Researcher: How does a small protein grip a surface that mixes exposed hydrophobic helices with strands rich in lysine and arginine? The target is a LAGLIDADG homing endonuclease domain-containing protein from the Microgenomates group, and the binder is a 64-residue minibinder.

Target: MRTISRKDLSREKLGFFLAGFVEGEGSFNVSLRRKADYKVSWQVVMSFNVSQKDPTLLYLLQKELGCGIIKVRKIDNLYSYDTTNPKDIIQKVIPYFQKYPVISISKQKNFAIFCAIAQLMDKGEHRNLIGLRKIIELRETINEGKGRTRKYGIKDVFST

Starting binder: RVRRRRRDGDDDDDDDYYYVEFDPEVAEEFLRWFDERFPDLSPEEVYRNSHRLAREFLDRLRRR

Predicted starting complex, target first:
């Protein structure tokens, strides 16, 4: 019996399984945090997050990506996988879901915008007002009315 | 154990959390089960059925 491709086939199916799981349960987020001591007064935080009542599939995700943390919310025992480290996002998370892409049009668009913002941040564009405006304008298009509650938007950052 | 710094942002979250160490054998166990259970599914079929497959794995792993 040949099993040479068994691990490779399993890895490919695992990739598509996780992509489908992330399509329904995952979130690629771009958050704004007020930081009075920053030169531009705002921090841009990219994150990838998945929440579940059971940690088993989050362990699978963590192992396969090779990054991220798993935490449990004390009040209701909700498990969350989170990646916020910029290097891990650029080097591990984004390449994985470029290889195993989400399929829906809206999720493809959101992921593409997330990747565009990651690229700008990797170049340091978030550290000046011109680059920050570009990033926030892109971020506004991610939430086509479907994102989690957003505390801050472009008008909060730029009073225009 | 360390208290989280107070934040003011979109991802502001004052809930308390534990951090959990992962179980590295879970991924290998999933892969073995998955290949044995559903060998004929295509990658596209796996994608479309991922939520159902996840429930089946968790239910059967926990029960038997």
């Amino acid at each position: 019996m040949r099993t040479i491709s068994r691990k490779d086939l399993s890895r490919e199916k695992l990739g598509f399984f996780l992509a489908g799981f992330v399509e329904g349960e995952g979130s690629f987020n771009v958050s704004l945090r007020r930081k009075a001591d920053y030169k531009v007064s705002w921090q841009v935080v990219m994150s990838f997050n998945v929440s579940q009542k059971d940690p088993t599939l989050l362990y699978l995700l963590q192992k396969e990506l090779g990054c991220g943390i798993i935490k449990v919310r004390k009040i209701d025992n909700l498990y969350s996988y989170d990646t916020t480290n910029p290097k891990d996002i650029i080097q591990k998370v984004i390449p994985y879901f470029q290889k195993y892409p989400v399929i829906s049009i809206s999720k493809q668009k959101n992921f593409a915008i997330f990747c565009a913002i990651a690229q700008l941040m990797d170049k340091g564009e978030h550290r000046n007002l011109i680059g920050l405006r570009k990033i926030i304008e892109l971020r506004e298009t991610i939430n086509e009315g479907k994102g989690r509650t957003r505390k801050y938007g472009i008008k909060d950052v730029f009073s225009t | 154990r360390v208290r989280r710094r107070r934040r003011d942002g979109d991802d502001d979250d004052d809930d308390d959390y534990y951090y959990v160490e992962f179980d590295p054998e879970v991924a290998e166990e999933f892969l073995r089960w998955f290949d044995e259970r559903f060998p004929d599914l295509s990658p596209e079929e796996v994608y479309r059925n991922s939520h159902r497959l996840a429930r089946e794995f968790l239910d059967r792993l926990r029960r038997r």

Modeller: The binder meets the basic region with an acidic loop and a strand, and the helical face with two helices. All structures and outcomes here are computed, not measured.

Researcher: Is V46→I, in the binder's second helix, a swap I'd regret ordering?

Modeller: Not really; predicted binding is unchanged. Isoleucine keeps valine's contacts with target K13 and F17 and also reaches F16, but we stay with valine.

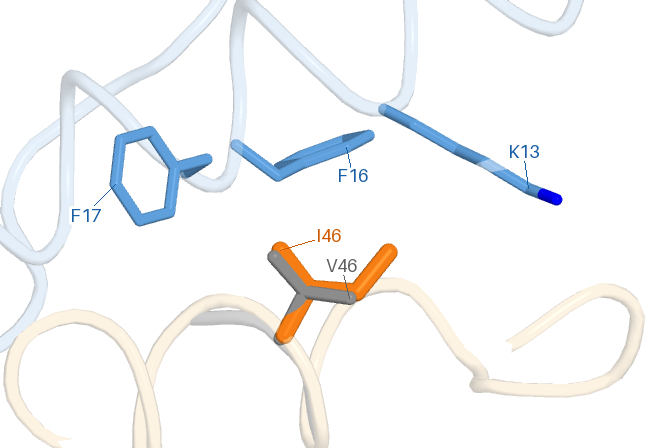
V46→I beside target K13, F16 and F17, with the old side chain gray, the new one orange and target residues blue. Only one of the repeated predictions is pictured each time, with dashes for its possible hydrogen bonds; the description keeps to bonds found in a majority of the models.

Researcher: Would R7→N in the loop help or hurt?

Modeller: Neither, in the prediction. Asparagine still rests against target R33 and removes a pairing of like charges, but binder D12 loses its salt bridge to target K151.

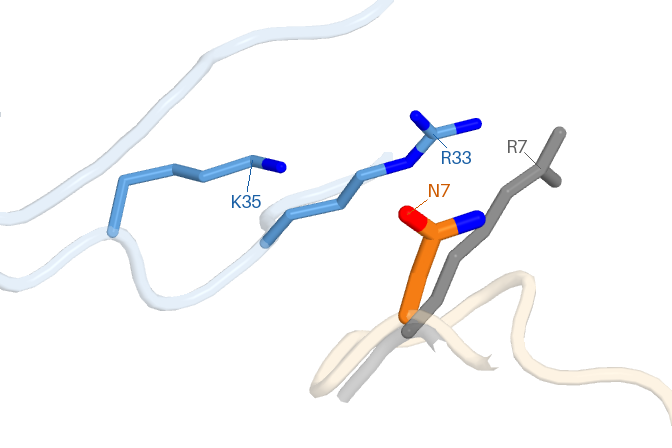
R7→N with target R33 and K35.

Researcher: I'm worried F22→N + A27→V + R48→L might wreck binding. Should I be?

Modeller: No, predicted binding improves, and this becomes the working design. In the loop before the first helix, N22 replaces aromatic packing on target Q62 with a hydrogen bond, and bonds to Y59's backbone too. In that helix, the larger V27 extends from target K63 to Y59 and L60. Position 48, in the second helix, has no lasting contact either way. No single swap can take the credit.

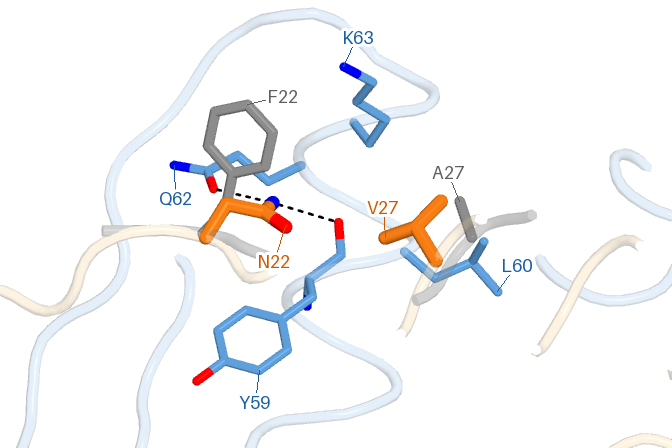
F22→N + A27→V with target Y59, L60, Q62 and K63.

Researcher: Is binding enhanced by the D10→R loop variant?

Modeller: No, it's predicted to be essentially unaltered. Aspartate has a salt bridge to target R139 and hydrogen bonds to the backbones of L32, K151 and Y152, while arginine only grazes N29 and T149. The contacts don't explain why that loss is tolerated. D10 stays.

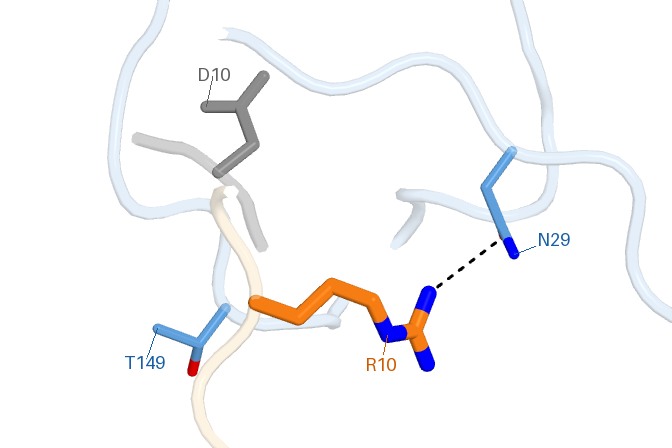
D10→R near target N29 and T149, with the old binder laid onto the new pose.

Researcher: Would I regret D8→R + G9→D in the same loop?

Modeller: Not really; computed binding holds level. R8 gives up aspartate's contacts with target R34, K151 and Y152, while D9 makes a backbone hydrogen bond to S31 where glycine had only glancing contacts. The loop may be adaptable, but we leave it alone.

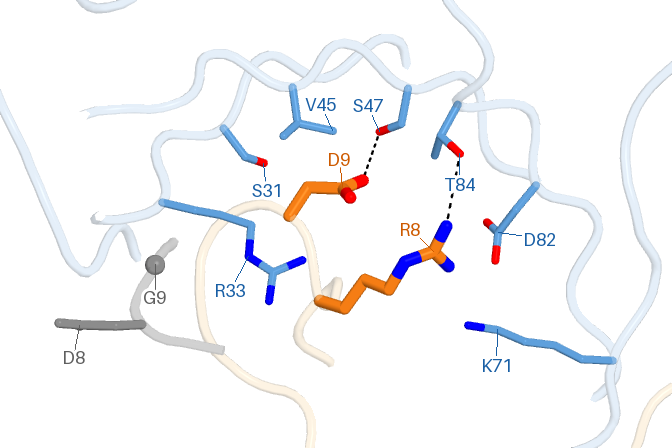
D8→R + G9→D near target S31, R33 and V45, with the old binder laid onto the new pose.

Researcher: Does D23→L, just before the first helix, help or hurt?

Modeller: It hurts predicted binding, so we keep aspartate. Both residues lie against target Y59, but binder V26, V27 and F34 each lose a contact. Aspartate often stabilizes the start of a helix, so leucine may unsettle this one.

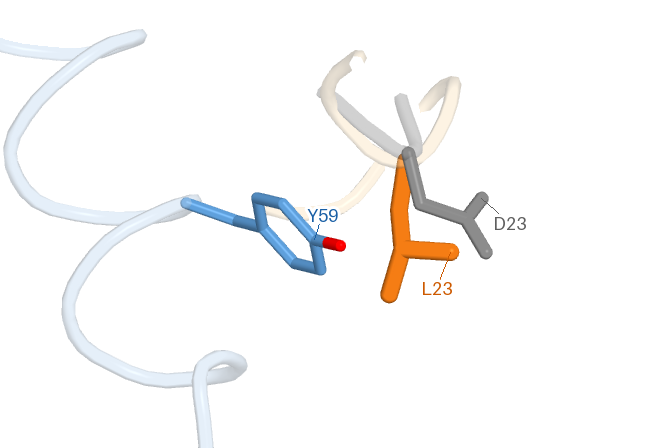
D23→L against target Y59.

Researcher: Should I worry about D23→Y + F38→L + D40→T?

Modeller: Yes, binding is predicted to worsen, and we drop them. Y23 spreads from target Y59 onto Q62 and K63, while binder N22 loses its hydrogen bonds, perhaps displaced. L38, ending the first helix, adds packing on target S10 and K13; T40, in the next loop, loses a faint K13 contact. Position 23 is suspect, but isn't isolated here.

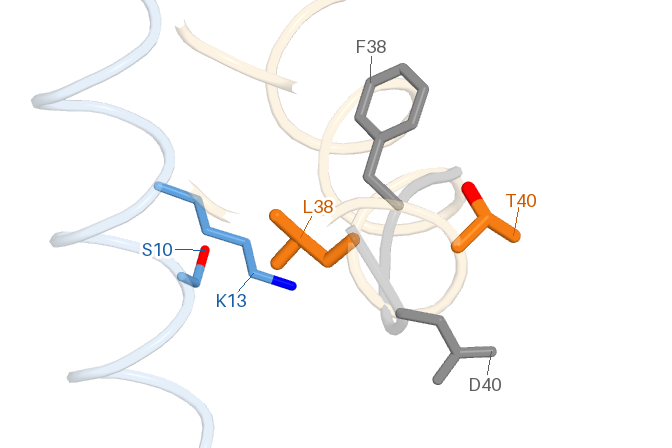
F38→L + D40→T near target S10 and K13.

Researcher: Does Y47→Q in the second helix enhance binding?

Modeller: Yes, the model favors it, and it joins the working design. Tyrosine lies across target A19, G20 and V102, and hydrogen-bonds to E23 and I103's backbone. Glutamine gives that up, keeps packing on F16 and I103, and bonds to P101's backbone. Binder L48 now reaches I103 too. A slimmer polar side chain may let the helix settle better.

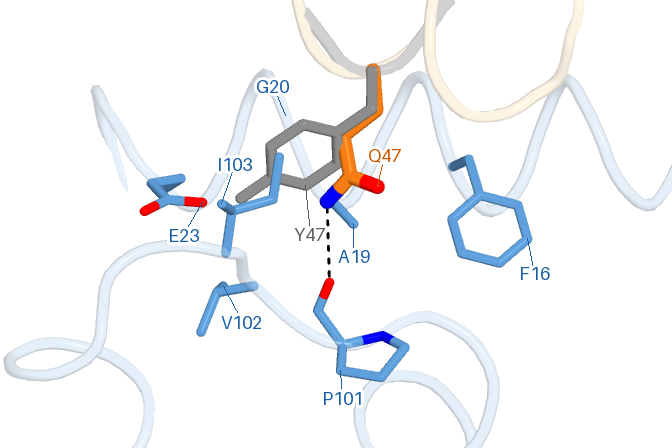
Y47→Q among target F16, A19, G20, E23, P101, V102 and I103.

Researcher: Is Y18→A, in the strand, an order I'd regret?

Modeller: Not really; modelled binding is about the same, so tyrosine stays for now. Alanine loses the ring's packing on target V72 and K74 but keeps the backbone hydrogen bond to V72, which probably matters more.

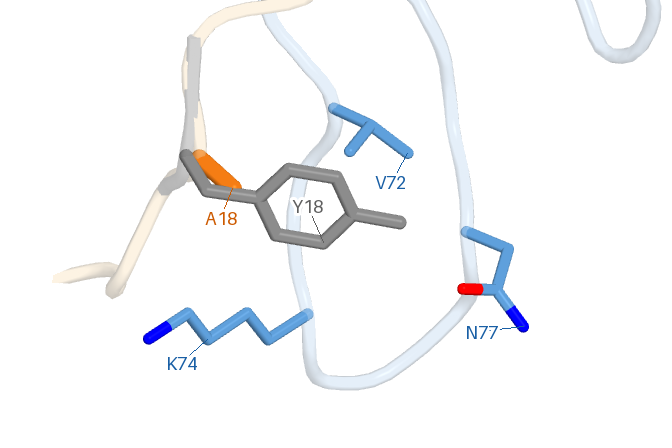
Y18→A beside target V72, K74 and N77.

Researcher: Would L31→M + F34→Y in the first helix help or hurt?

Modeller: Neither is predicted, so we pass. M31 keeps target L14 and trades L60 for R11. Y34 stays on L14 and F17 and adds hydrogen bonds to the backbones of S10, K13 and L14. Burying a hydroxyl costs its bonds to water, which may cancel the gain.

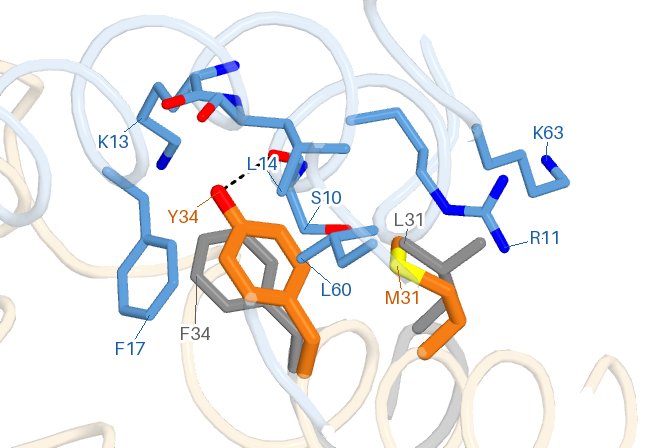
L31→M + F34→Y near target S10, R11, K13, L14, F17 and L60.

Researcher: Could S50→A in the second helix wreck binding?

Modeller: No, it seems to leave predicted binding alone. Alanine loses serine's hydrogen bonds to the backbones of target G20 and F21 but still fits against F17 and G20. Those bonds look dispensable, though we keep serine.

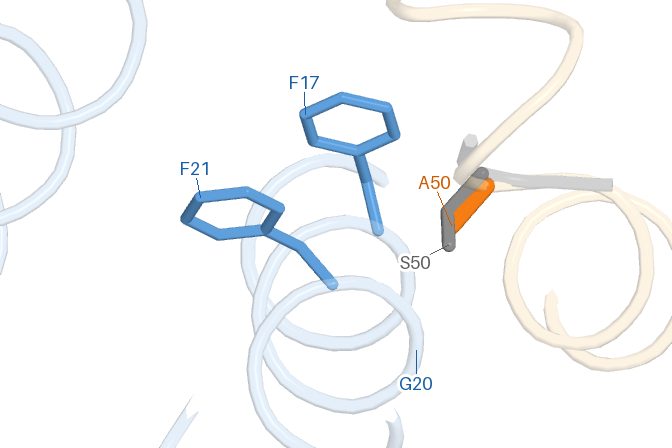
S50→A against target F17, G20 and F21.

Researcher: Is binding enhanced by Y18→F + L48→F?

Modeller: No, the prediction is essentially unaltered, and neither is kept. F18 repeats tyrosine's strand contacts with target V72 and K74, and F48 meets I103 just as leucine does.

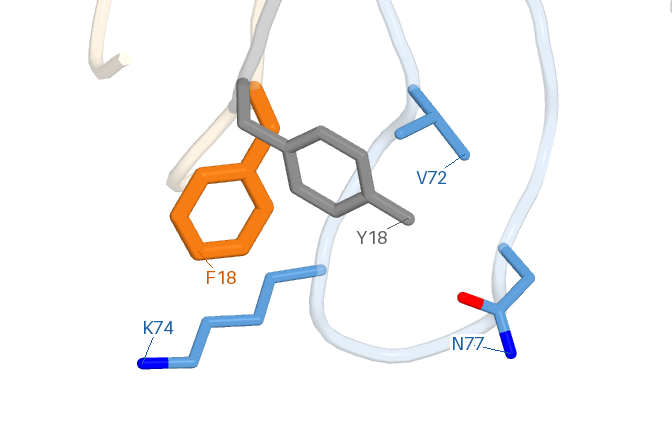
Y18→F beside target V72, K74 and N77.

Researcher: Would I regret Q47→F + L53→R, both in the second helix?

Modeller: Probably; predicted binding gets much worse, so both are dropped. F47 puts a ring back over target A19, G20 and E23, without glutamine's bond to P101. R53 brings a charge to target F17 and scarcely reaches it, where leucine packs against it. Binder L48 also loses I103, and S50 its bond to G20. Either swap could be responsible.

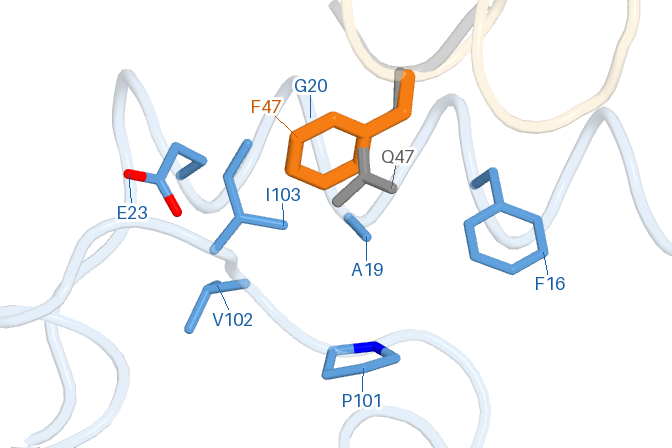
Q47→F among target F16, A19, G20, E23, P101, V102 and I103.

Researcher: Does Y18→A + F38→T help or hurt?

Modeller: It helps predicted binding, and both enter the working design. A18 keeps its backbone bond to target V72, and binder V20 gains K71, as with Y18→A alone. Since that variant was neutral, the gain points to T38 or the combination. T38 makes the same backbone bond to target K13 as phenylalanine, so the contacts don't say why.

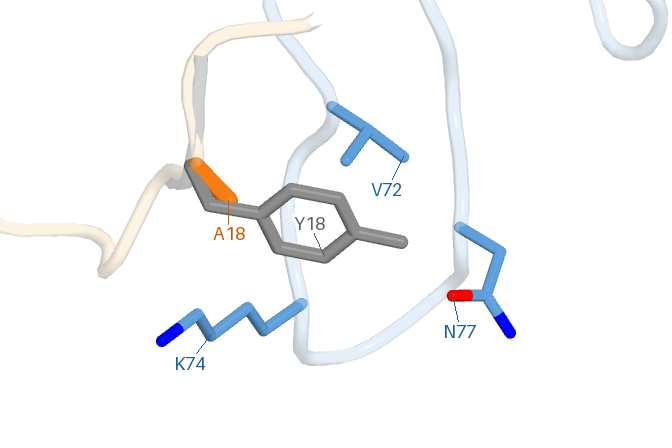
Y18→A, one of the two swaps, beside target V72, K74 and N77.

Researcher: I'm worried about Y17→P + V26→I. Should I be?

Modeller: No, computed binding stays level, and we keep the working design. In the strand, proline holds target K71 but loses tyrosine's reach to V72 and R73. In the first helix, isoleucine meets target T56 as valine does.

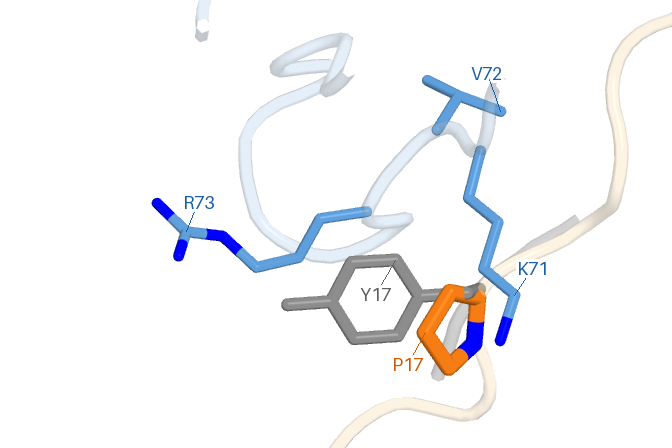
Y17→P beside target K71, V72 and R73.

Researcher: Does S50→N enhance binding?

Modeller: No, it's modelled as essentially unaltered. Asparagine reproduces serine's packing on target F17 and G20 and its bonds to the G20 and F21 backbones. Serine stays.

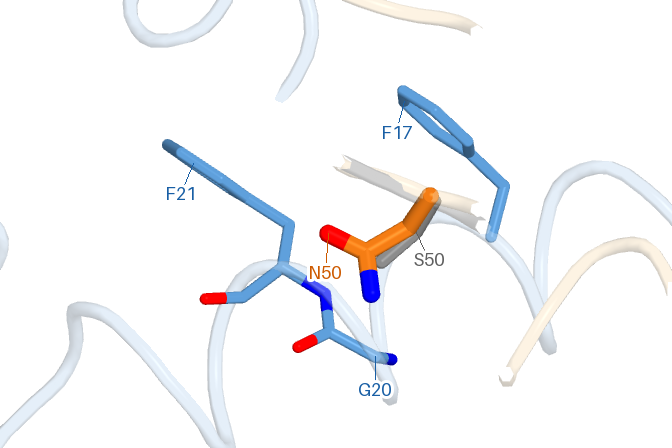
S50→N against target F17, G20 and F21.

Researcher: Would I regret Y19→A in the strand?

Modeller: Not really; no change in binding is expected, and tyrosine remains. Alanine loses the packing on target I69 and only brushes I70, suggesting this ring contributes little.

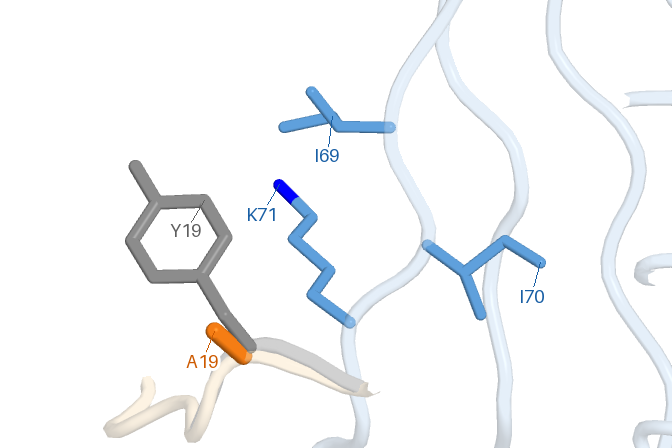
Y19→A near target I69, I70 and K71.

Researcher: Which design comes out best?

Modeller: The one carrying Y18→A + F22→N + A27→V + F38→T + Y47→Q + R48→L. Its predicted binding is far better than the start's, with a confidently modelled interface.

Final binder: RVRRRRRDGDDDDDDDYAYVENDPEVVEEFLRWFDERTPDLSPEEVQLNSHRLAREFLDRLRRR

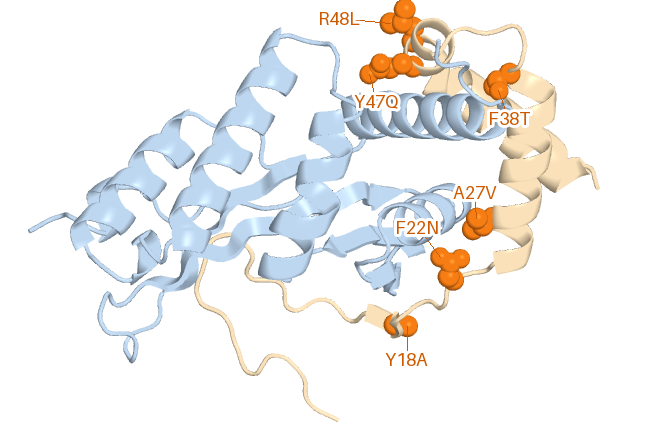
The final complex, with the target pale blue, the binder pale orange and side chains that differ from the start as orange spheres.

Researcher: So what does this target want from a binder?

Modeller: The predictions favor hydrophobic side chains on its helical face: binder V27, F30, L31, F34, V46 and L53 cover target L14, F17, Y59 and L60. At the edges, they favor modest polar residues: Q47 by target P101 and, with less certain individual credit, N22 by Q62 and T38 by K13. Position 50 accepts serine, alanine or asparagine.

The strand pairs with target I70 and V72 through its backbone, and its rings at 17, 18 and 19 each look dispensable. The acidic loop complements the basic region, yet tolerates charge reversals. The predictions argue against replacing D23 with a bulky hydrophobic residue, and against an aromatic ring at 47, especially phenylalanine together with arginine at 53.